The target was a helix-turn-helix domain-containing protein from Actinomycetes. Its site lay mainly along a short helical stretch and the loops on either side, a surface mixing aromatic, small polar and charged side chains.

Target sequence: MTTNPSDTDDEFLNSTQCEQLTGTPESTWRYWASIGKGPASFKLGRRRVWRKSAILAWIAEQEQAAS

The starting binder was an antibody Fv: VH: QVQLVQSGAEVKKPGSSVKVSCKASGGSINTDLLGWVRQAPGQGLEWVGSVVPTKDKTNYARKFQGRVTITADKSSNIAYMELTSLRFEDTAVYYCARLPEPKFRPGSELGPDDEEVWGQGTTVTVSS VL: QSALTQPPSASGSPGQSVTISCTGTYNDLEENNPVSWYQQHAGKVPKLMIFEDSKRPSGVPDRFSGSKSGNTASLTVSGLQAEDEADYYCSSWDFDLVILVFGGGTKLTVL

The predicted pose of the binder on its target:
Amino acid sequence: MTTNPSDTDDEFLNSTQCEQLTGTPESTWRYWASIGKGPASFKLGRRRVWRKSAILAWIAEQEQAAS
Amino acid sequence: QVQLVQSGAEVKKPGSSVKVSCKASGGSINTDLLGWVRQAPGQGLEWVGSVVPTKDKTNYARKFQGRVTITADKSSNIAYMELTSLRFEDTAVYYCARLPEPKFRPGSELGPDDEEVWGQGTTVTVSS
Amino acid sequence: QSALTQPPSASGSPGQSVTISCTGTYNDLEENNPVSWYQQHAGKVPKLMIFEDSKRPSGVPDRFSGSKSGNTASLTVSGLQAEDEADYYCSSWDFDLVILVFGGGTKLTVL
């Protein structure tokens, strides 16, 4: 198994990249992670990252809850 | 408009416990973060801890770890902070505060539902 | 390990400008950690005056302004009025300890 995340249409984003993707401030992403809210994240080494697929799934859940 | 109304003043002896309530009205306690802040006489503001009611997740400042329990009862719309093994230095005004979730907003404006709200404070006096 | 240092007092005359500083112990504020400022009149609850370094909530006059440069945040009160006499606290979220850190407070006196 030698595929990287981009070959599976998945990417690991840091908080700045999450802002670039969604418009939500990068400090908000760090805040959510600190309190256990928002899209799922994890530590990759010392850096916190979000899977792009987790962000999109979380957005879909927000859309579903609003209906 | 959300309002936070706290329980009345308490006088306690060293070694006892106090439980302060914080009731939300005009909105749900089911918010991002409900925090507790204290202020000893003539001193500054000090964070005690928080609960995320939607997750039942708590975080306590290191100083209070092991002596504080923060809970939220979503059905009654009341949060509680219990502090045990009281000491003289625990004499303070204790505030609850609803800290709204930082949300995506054009222009970085706070709307009415994003307002930070503080309770009126509860004076806890620890004396012999 | 997070701490925010403020001068214990500041003063100015009506109509003047006063700036209150807030400095992190390490490079805490320089790492894009948003700073808020609270005003507290004697016997009253704290009121949020500035959030995200420089933004004002609705109803806060524009003579209250905030800024941040390097590891130091500043609150400037221009056109000083008697009612501005209060304690002022900076704060910042500690994302690792999951707590809100307050500065020690600055007592602003209007002469």

All structures and outcomes here were computed, so statements about binding describe modelled interfaces that no experiment has tested. Numbering runs sequentially along each chain. Binder residues carry VH or VL, and residues without a chain label belong to the target.

At the start, VH Asp32 and VH Glu101 formed salt bridges with Lys37, while VH Pro102, VL Trp93 and VL Phe95 packed around Tyr31. CDR-H2 covered Ile35, and CDR-L1 hydrogen-bonded to Glu26 and Arg30.

The first variant combined VH Leu99 to Met, VL Asn32 to His and VL Trp93 to Tyr, and predicted affinity fell sharply. In CDR-L3, VL Trp93 had packed on Tyr31 and hydrogen-bonded to Ser34. VL Asn32 had bonded to Glu26 and, through backbone, Arg30, whereas VH Leu99 only grazed Tyr31. The variant had no reliable pose, and no single edit could be blamed.

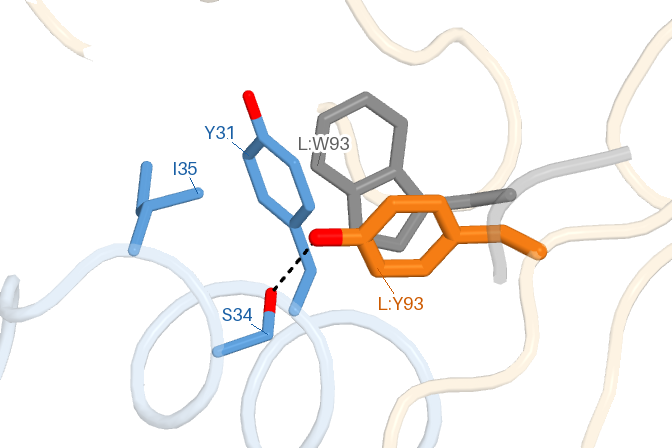
VL Trp93 to Tyr beside Tyr31, Ser34 and Ile35, with the old side chain gray, the new one orange and the target's residues blue. In every panel, a dashed line is a polar contact in that particular model; a bond that most other predictions lack is treated as absent in the text.

VH Leu33 to Ser with VH Phe104 to Trp underperformed badly in silico. The leucine, in CDR-H1, had brushed Tyr31 and Ile35, and the phenylalanine, in CDR-H3, had brushed Thr22 and Thr24. Such light contacts did not explain why the complex became uncertain.

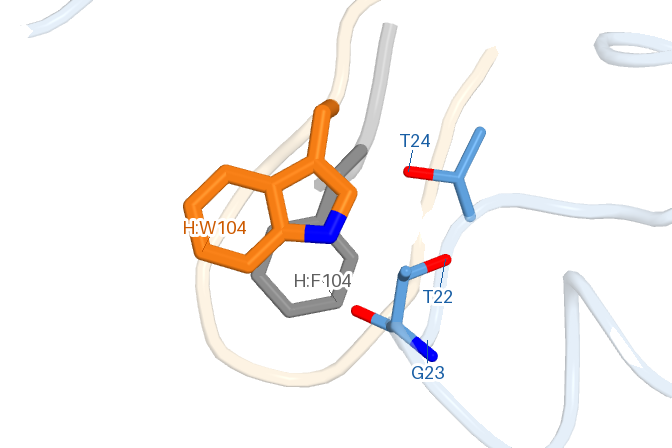
VH Phe104 to Trp, overlaid on the earlier pose near Thr22, Gly23 and Thr24.

On its own, VH Leu33 to Pro was predicted to weaken binding greatly. Again no convincing pose emerged. Since the leucine hardly met Tyr31 and Ile35, it may have mattered more for supporting the binder's loops, and proline also removes a backbone NH.

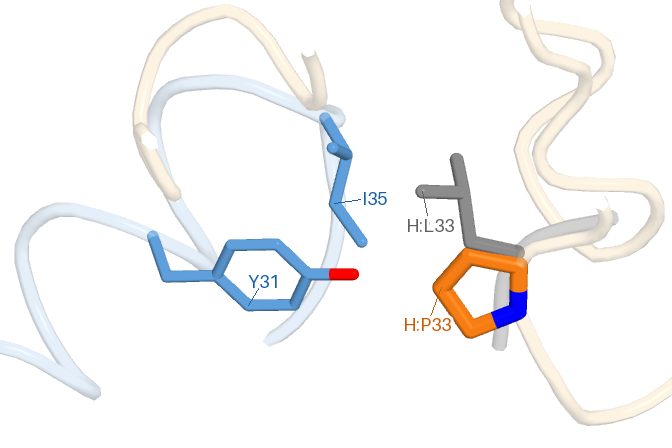
VH Leu33 to Pro, overlaid on the earlier pose near Tyr31 and Ile35.

Predicted affinity fell with VH Glu101 to Gly. This CDR-H3 glutamate had paired with Lys37 while packing against and hydrogen-bonding to Trp32. Glycine offers neither the charge nor the reach and loosens the backbone, which probably explains why no dependable pose was found.

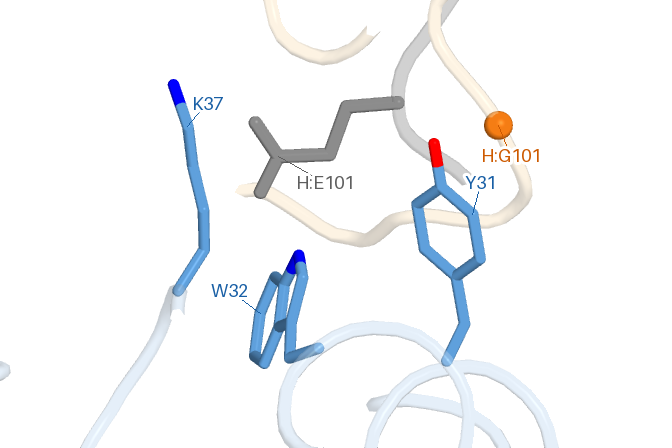
VH Glu101 to Gly with Tyr31, Trp32 and Lys37.

VH Phe104 to His left predicted binding about the same. One glancing contact replaced another, as the ring went from skimming Thr22 and Thr24 to skimming Gly23, Thr24 and Pro25.

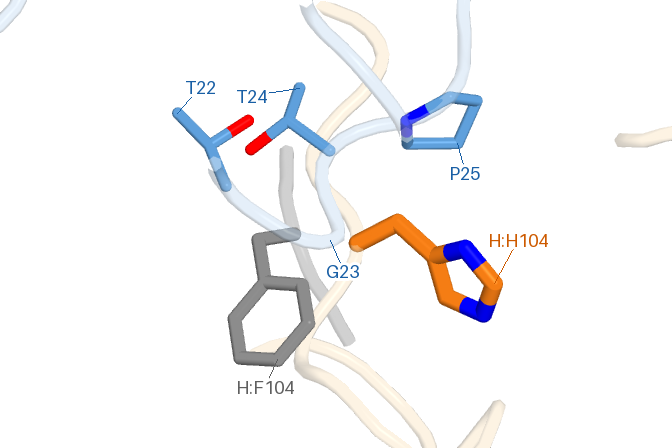
VH Phe104 to His with Thr22, Gly23, Thr24 and Pro25.

VH Leu99 to Phe together with VL Asn33 to Asp outperformed the starting design in silico and became the running best. In CDR-L1, the asparagine's hydrogen bond to Arg30 became a salt bridge, a natural pairing of carboxylate and guanidinium. VH Phe99 made no lasting target contact, and VH Asp32 lost its bridge to Lys37. The aspartate was the likelier source of the gain, though this pair did not isolate it.

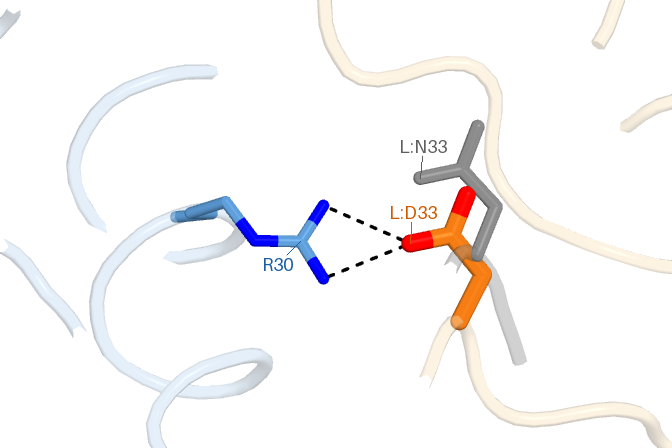
VL Asn33 to Asp with Arg30.

With VH Pro106 to Gln, predicted affinity held steady. The CDR-H3 proline had rested on Gly23 in the running best, and glutamine found no stable partner, so that contact appeared dispensable.

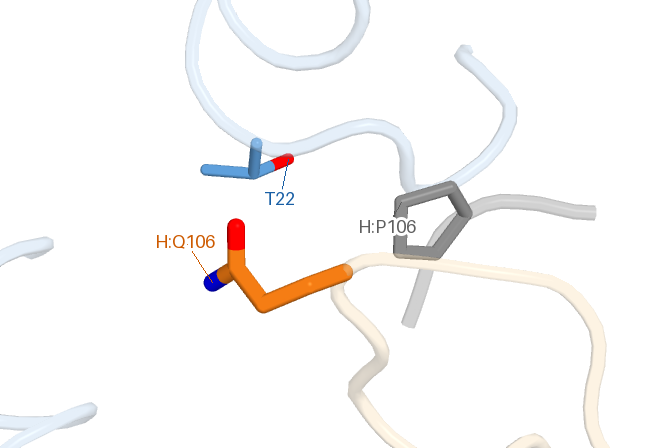
VH Pro106 to Gln near Thr22, with the old binder overlaid on the new pose.

VL Phe95 to Ser produced a steep fall in predicted affinity. The CDR-L3 ring had lain across Ser27, Arg30 and Tyr31, and without it the binder could not be placed confidently. Serine was presumably too small to cover the tyrosine ring and the arginine's aliphatic stem.

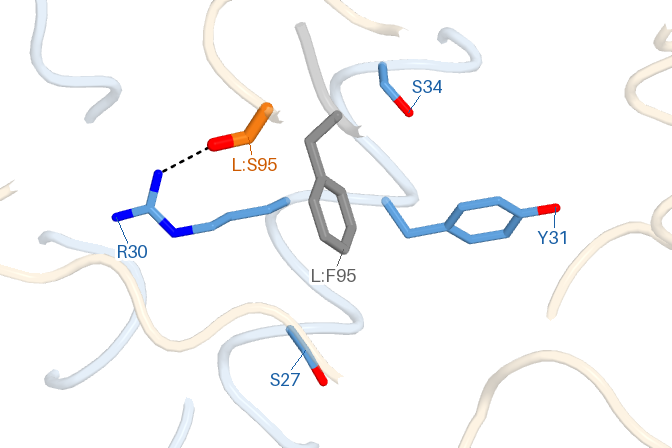
VL Phe95 to Ser with Ser27, Arg30, Tyr31 and Ser34.

Pairing VH Phe104 to Val with VH Pro106 to Glu made little difference in silico. In the running best, VH Phe104 sat against a largely hydrophobic patch of Thr22, Thr24, Trp32, Trp58 and Ile59. Neither new residue kept a steady contact, so the packing at the CDR-H3 tip evidently counted for less than its extent suggested.

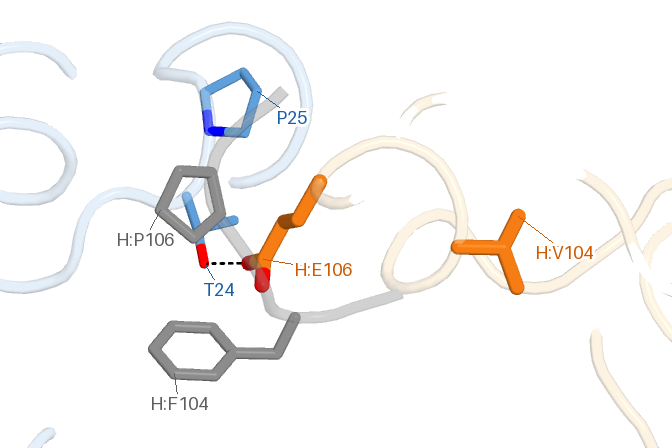
VH Phe104 to Val and VH Pro106 to Glu near Thr24 and Pro25, with the old binder overlaid on the new pose.

VH Asp32 to Glu, VH Phe104 to His and VL Glu31 to Lys together left predicted affinity essentially unchanged. The longer VH Glu32 packed on Tyr31 and Ile35 and hydrogen-bonded to Trp32, where aspartate had only grazed Lys37. VL Lys31 added a backbone hydrogen bond to Arg30. However, VH His104 left the hydrophobic patch and VH Pro102 lost its packing on Tyr31, so gains and losses may have cancelled.

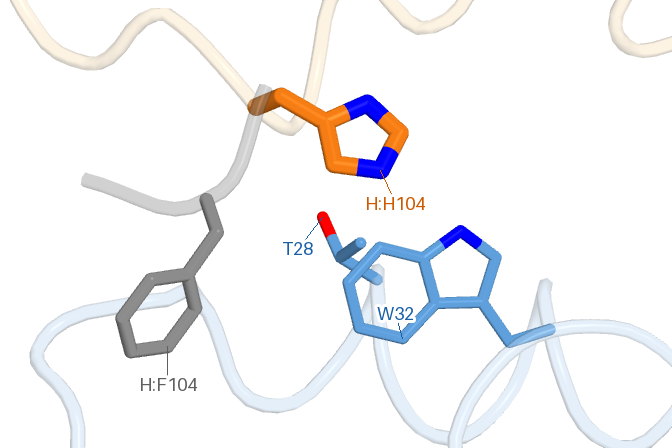
VH Phe104 to His near Thr28 and Trp32, with the old binder overlaid on the new pose.

VL Pro34 to Thr was predicted to weaken binding. The proline had packed on Ser27, which threonine scarcely reached. The rigid ring probably both fitted this small residue and steadied CDR-L1 next to VL Asp33.

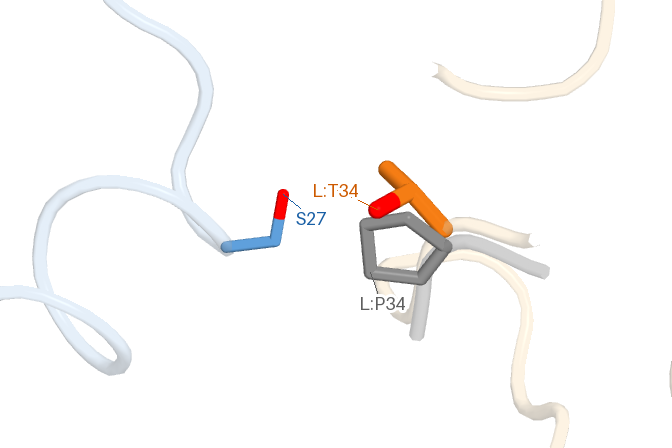
VL Pro34 to Thr with Ser27.

The variant carrying VH Phe104 to Tyr and VL Phe95 to Ile fell far below the running best in silico. With no trustworthy pose, neither ring's former packing could be confirmed for its replacement. VH position 104 had tolerated histidine and valine, so suspicion rested more on losing the flat ring over Arg30 and Tyr31, although the tyrosine could have contributed.

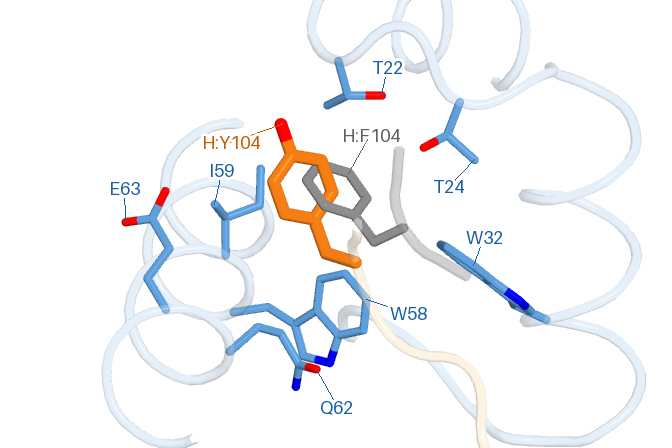
VH Phe104 to Tyr with Thr22, Thr24, Trp32, Trp58, Ile59, Gln62 and Glu63.

Predicted affinity rose with VL Phe95 to Tyr, which was carried forward. Tyrosine kept the packing on Arg30 and Tyr31 but not on Ser27. Its hydroxyl might suit a partly exposed position, but no new hydrogen bond appeared, and the contacts did not account for the gain.

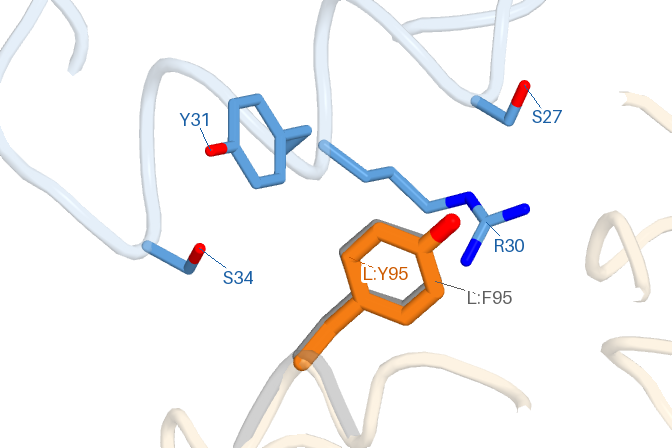
VL Phe95 to Tyr with Ser27, Arg30, Tyr31 and Ser34.

VL Pro34 to Leu plus VL Val98 to Leu was predicted to weaken binding severely. The original residues had packed on Ser27 and Ser34, respectively, and the variant yielded no credible complex. Larger side chains may have crowded these close contacts, or CDR-L1 may again have needed its proline.

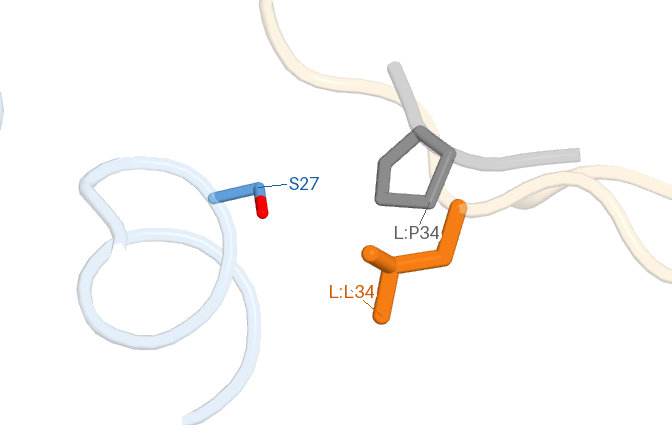
VL Pro34 to Leu, overlaid on the earlier pose near Ser27.

Combining VH Thr31 to Asn, VL Asn32 to Phe and VL Asp33 to Asn underperformed the running best in silico. VH position 31 lost a backbone hydrogen bond to Lys37, VL position 32 lost faint contacts with Glu26, Ser27 and Arg30, and the Arg30 salt bridge reverted to a hydrogen bond. VH Glu101 regained a hydrogen bond to Trp32, which did not compensate. The result fitted a preference for an acid opposite Arg30 without proving it.

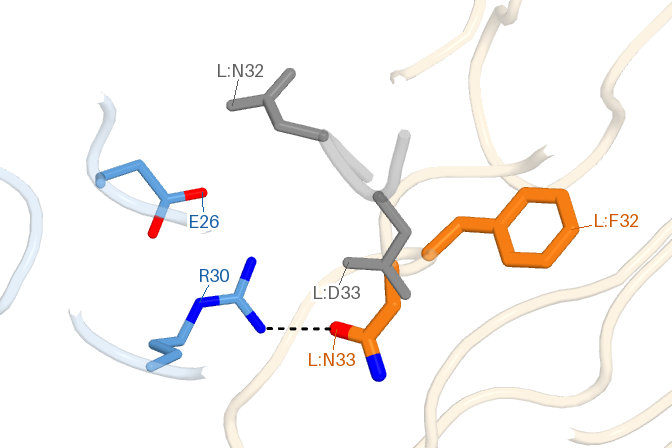
VL Asp33 to Asn and VL Asn32 to Phe with Glu26 and Arg30.

Predicted affinity dropped heavily for VH Leu33 to Tyr with VH Phe104 to Leu. The phenylalanine had covered its hydrophobic patch and made a backbone hydrogen bond to Thr24, while VH Leu33 still only brushed Tyr31 and Ile35. The pose became unreliable, as with every replacement of that leucine, again hinting at a structural role.

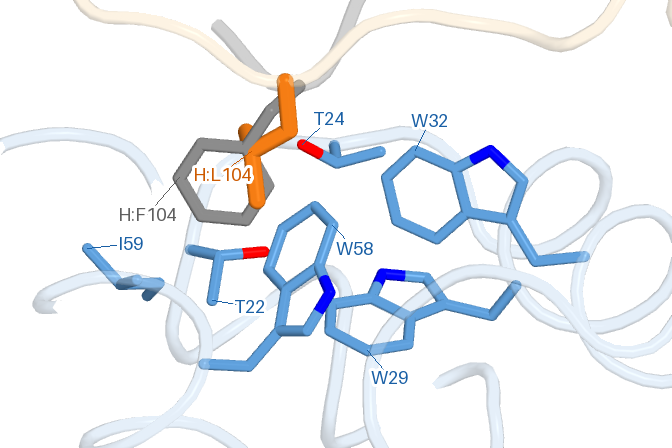
VH Phe104 to Leu with Thr22, Thr24, Trp29, Trp32, Trp58 and Ile59.

VH Gly107 to Ser, VL Glu30 to Gly and VL Glu31 to Tyr were together predicted to strengthen binding, giving a new running best. None of the old residues had held a target contact, nor did the new serine or glycine. VL Tyr31, however, packed on Glu26 and Arg30 and hydrogen-bonded to Ser15 and Arg47, a good use of a ring with a polar tip. It probably contributed, though removing two acids near Glu26 or freeing the loop with glycine could also have helped.

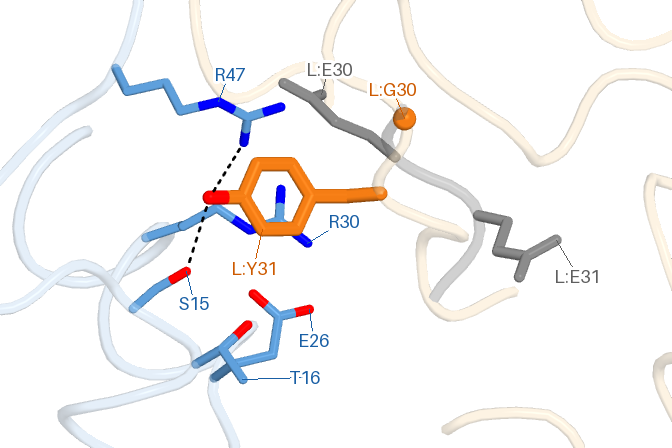
VL Glu31 to Tyr and VL Glu30 to Gly with Ser15, Thr16, Glu26, Arg30 and Arg47.

VH Asp32 to Glu, VL Tyr31 to Leu and VL Asp96 to Tyr underperformed by a wide margin in silico. The leucine kept none of the contacts of VL Tyr31, and the CDR-L3 edit removed a salt bridge with Lys43. VH Glu32 merely grazed Lys37, as aspartate had, and VL Trp93 gained packing on Ile35. The two VL losses were the probable causes, but their shares could not be separated.

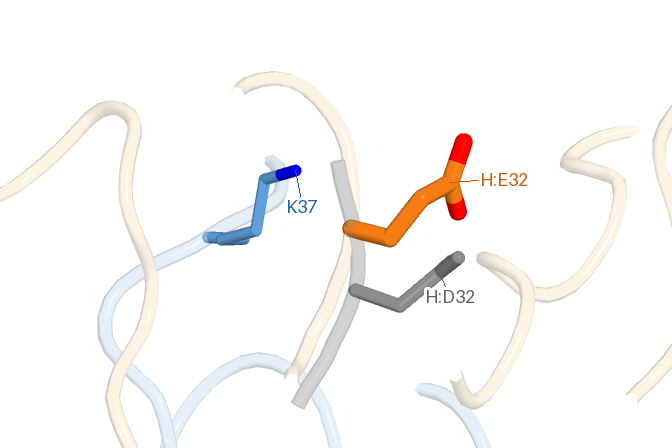
VH Asp32 to Glu with Lys37.

The best design overall therefore carried VH Leu99 to Phe and VH Gly107 to Ser, along with VL Glu30 to Gly, VL Glu31 to Tyr, VL Asn33 to Asp and VL Phe95 to Tyr. It far outperformed the start in silico, with a confidently modelled interface.

Its sequence was: VH: QVQLVQSGAEVKKPGSSVKVSCKASGGSINTDLLGWVRQAPGQGLEWVGSVVPTKDKTNYARKFQGRVTITADKSSNIAYMELTSLRFEDTAVYYCARFPEPKFRPSSELGPDDEEVWGQGTTVTVSS VL: QSALTQPPSASGSPGQSVTISCTGTYNDLGYNDPVSWYQQHAGKVPKLMIFEDSKRPSGVPDRFSGSKSGNTASLTVSGLQAEDEADYYCSSWDYDLVILVFGGGTKLTVL

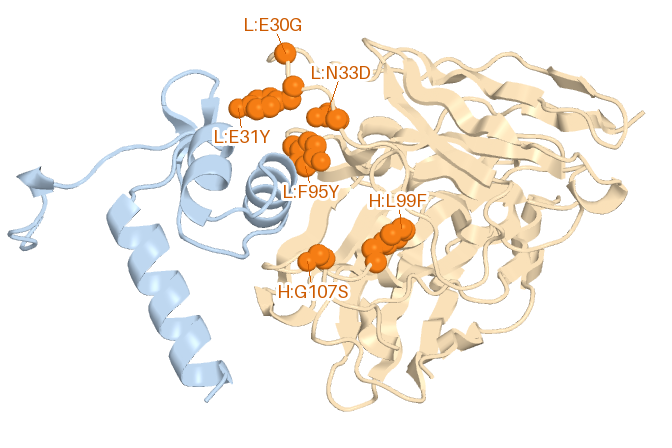
The whole final complex, with the target pale blue, the binder pale orange and side chains that differ from the start as orange spheres.

For this target, the predictions favored aromatic cover over Arg30 and Tyr31, flanked by acids facing the basic residues. That meant a ring at VL 95, preferably tyrosine, and glutamate at VH 101 for Lys37 and Trp32. Combined edits also supported tryptophan at VL 93, aspartate at VL 33 for Arg30, aspartate at VL 96 for Lys43, and tyrosine at VL 31 reaching Ser15 and Arg47. VH 104 and VH 106 were more forgiving, despite their contacts. The changes to avoid were removing those rings or charges, replacing VL Pro34 against Ser27, and disturbing VH Leu33, which seemed to matter despite hardly meeting the target.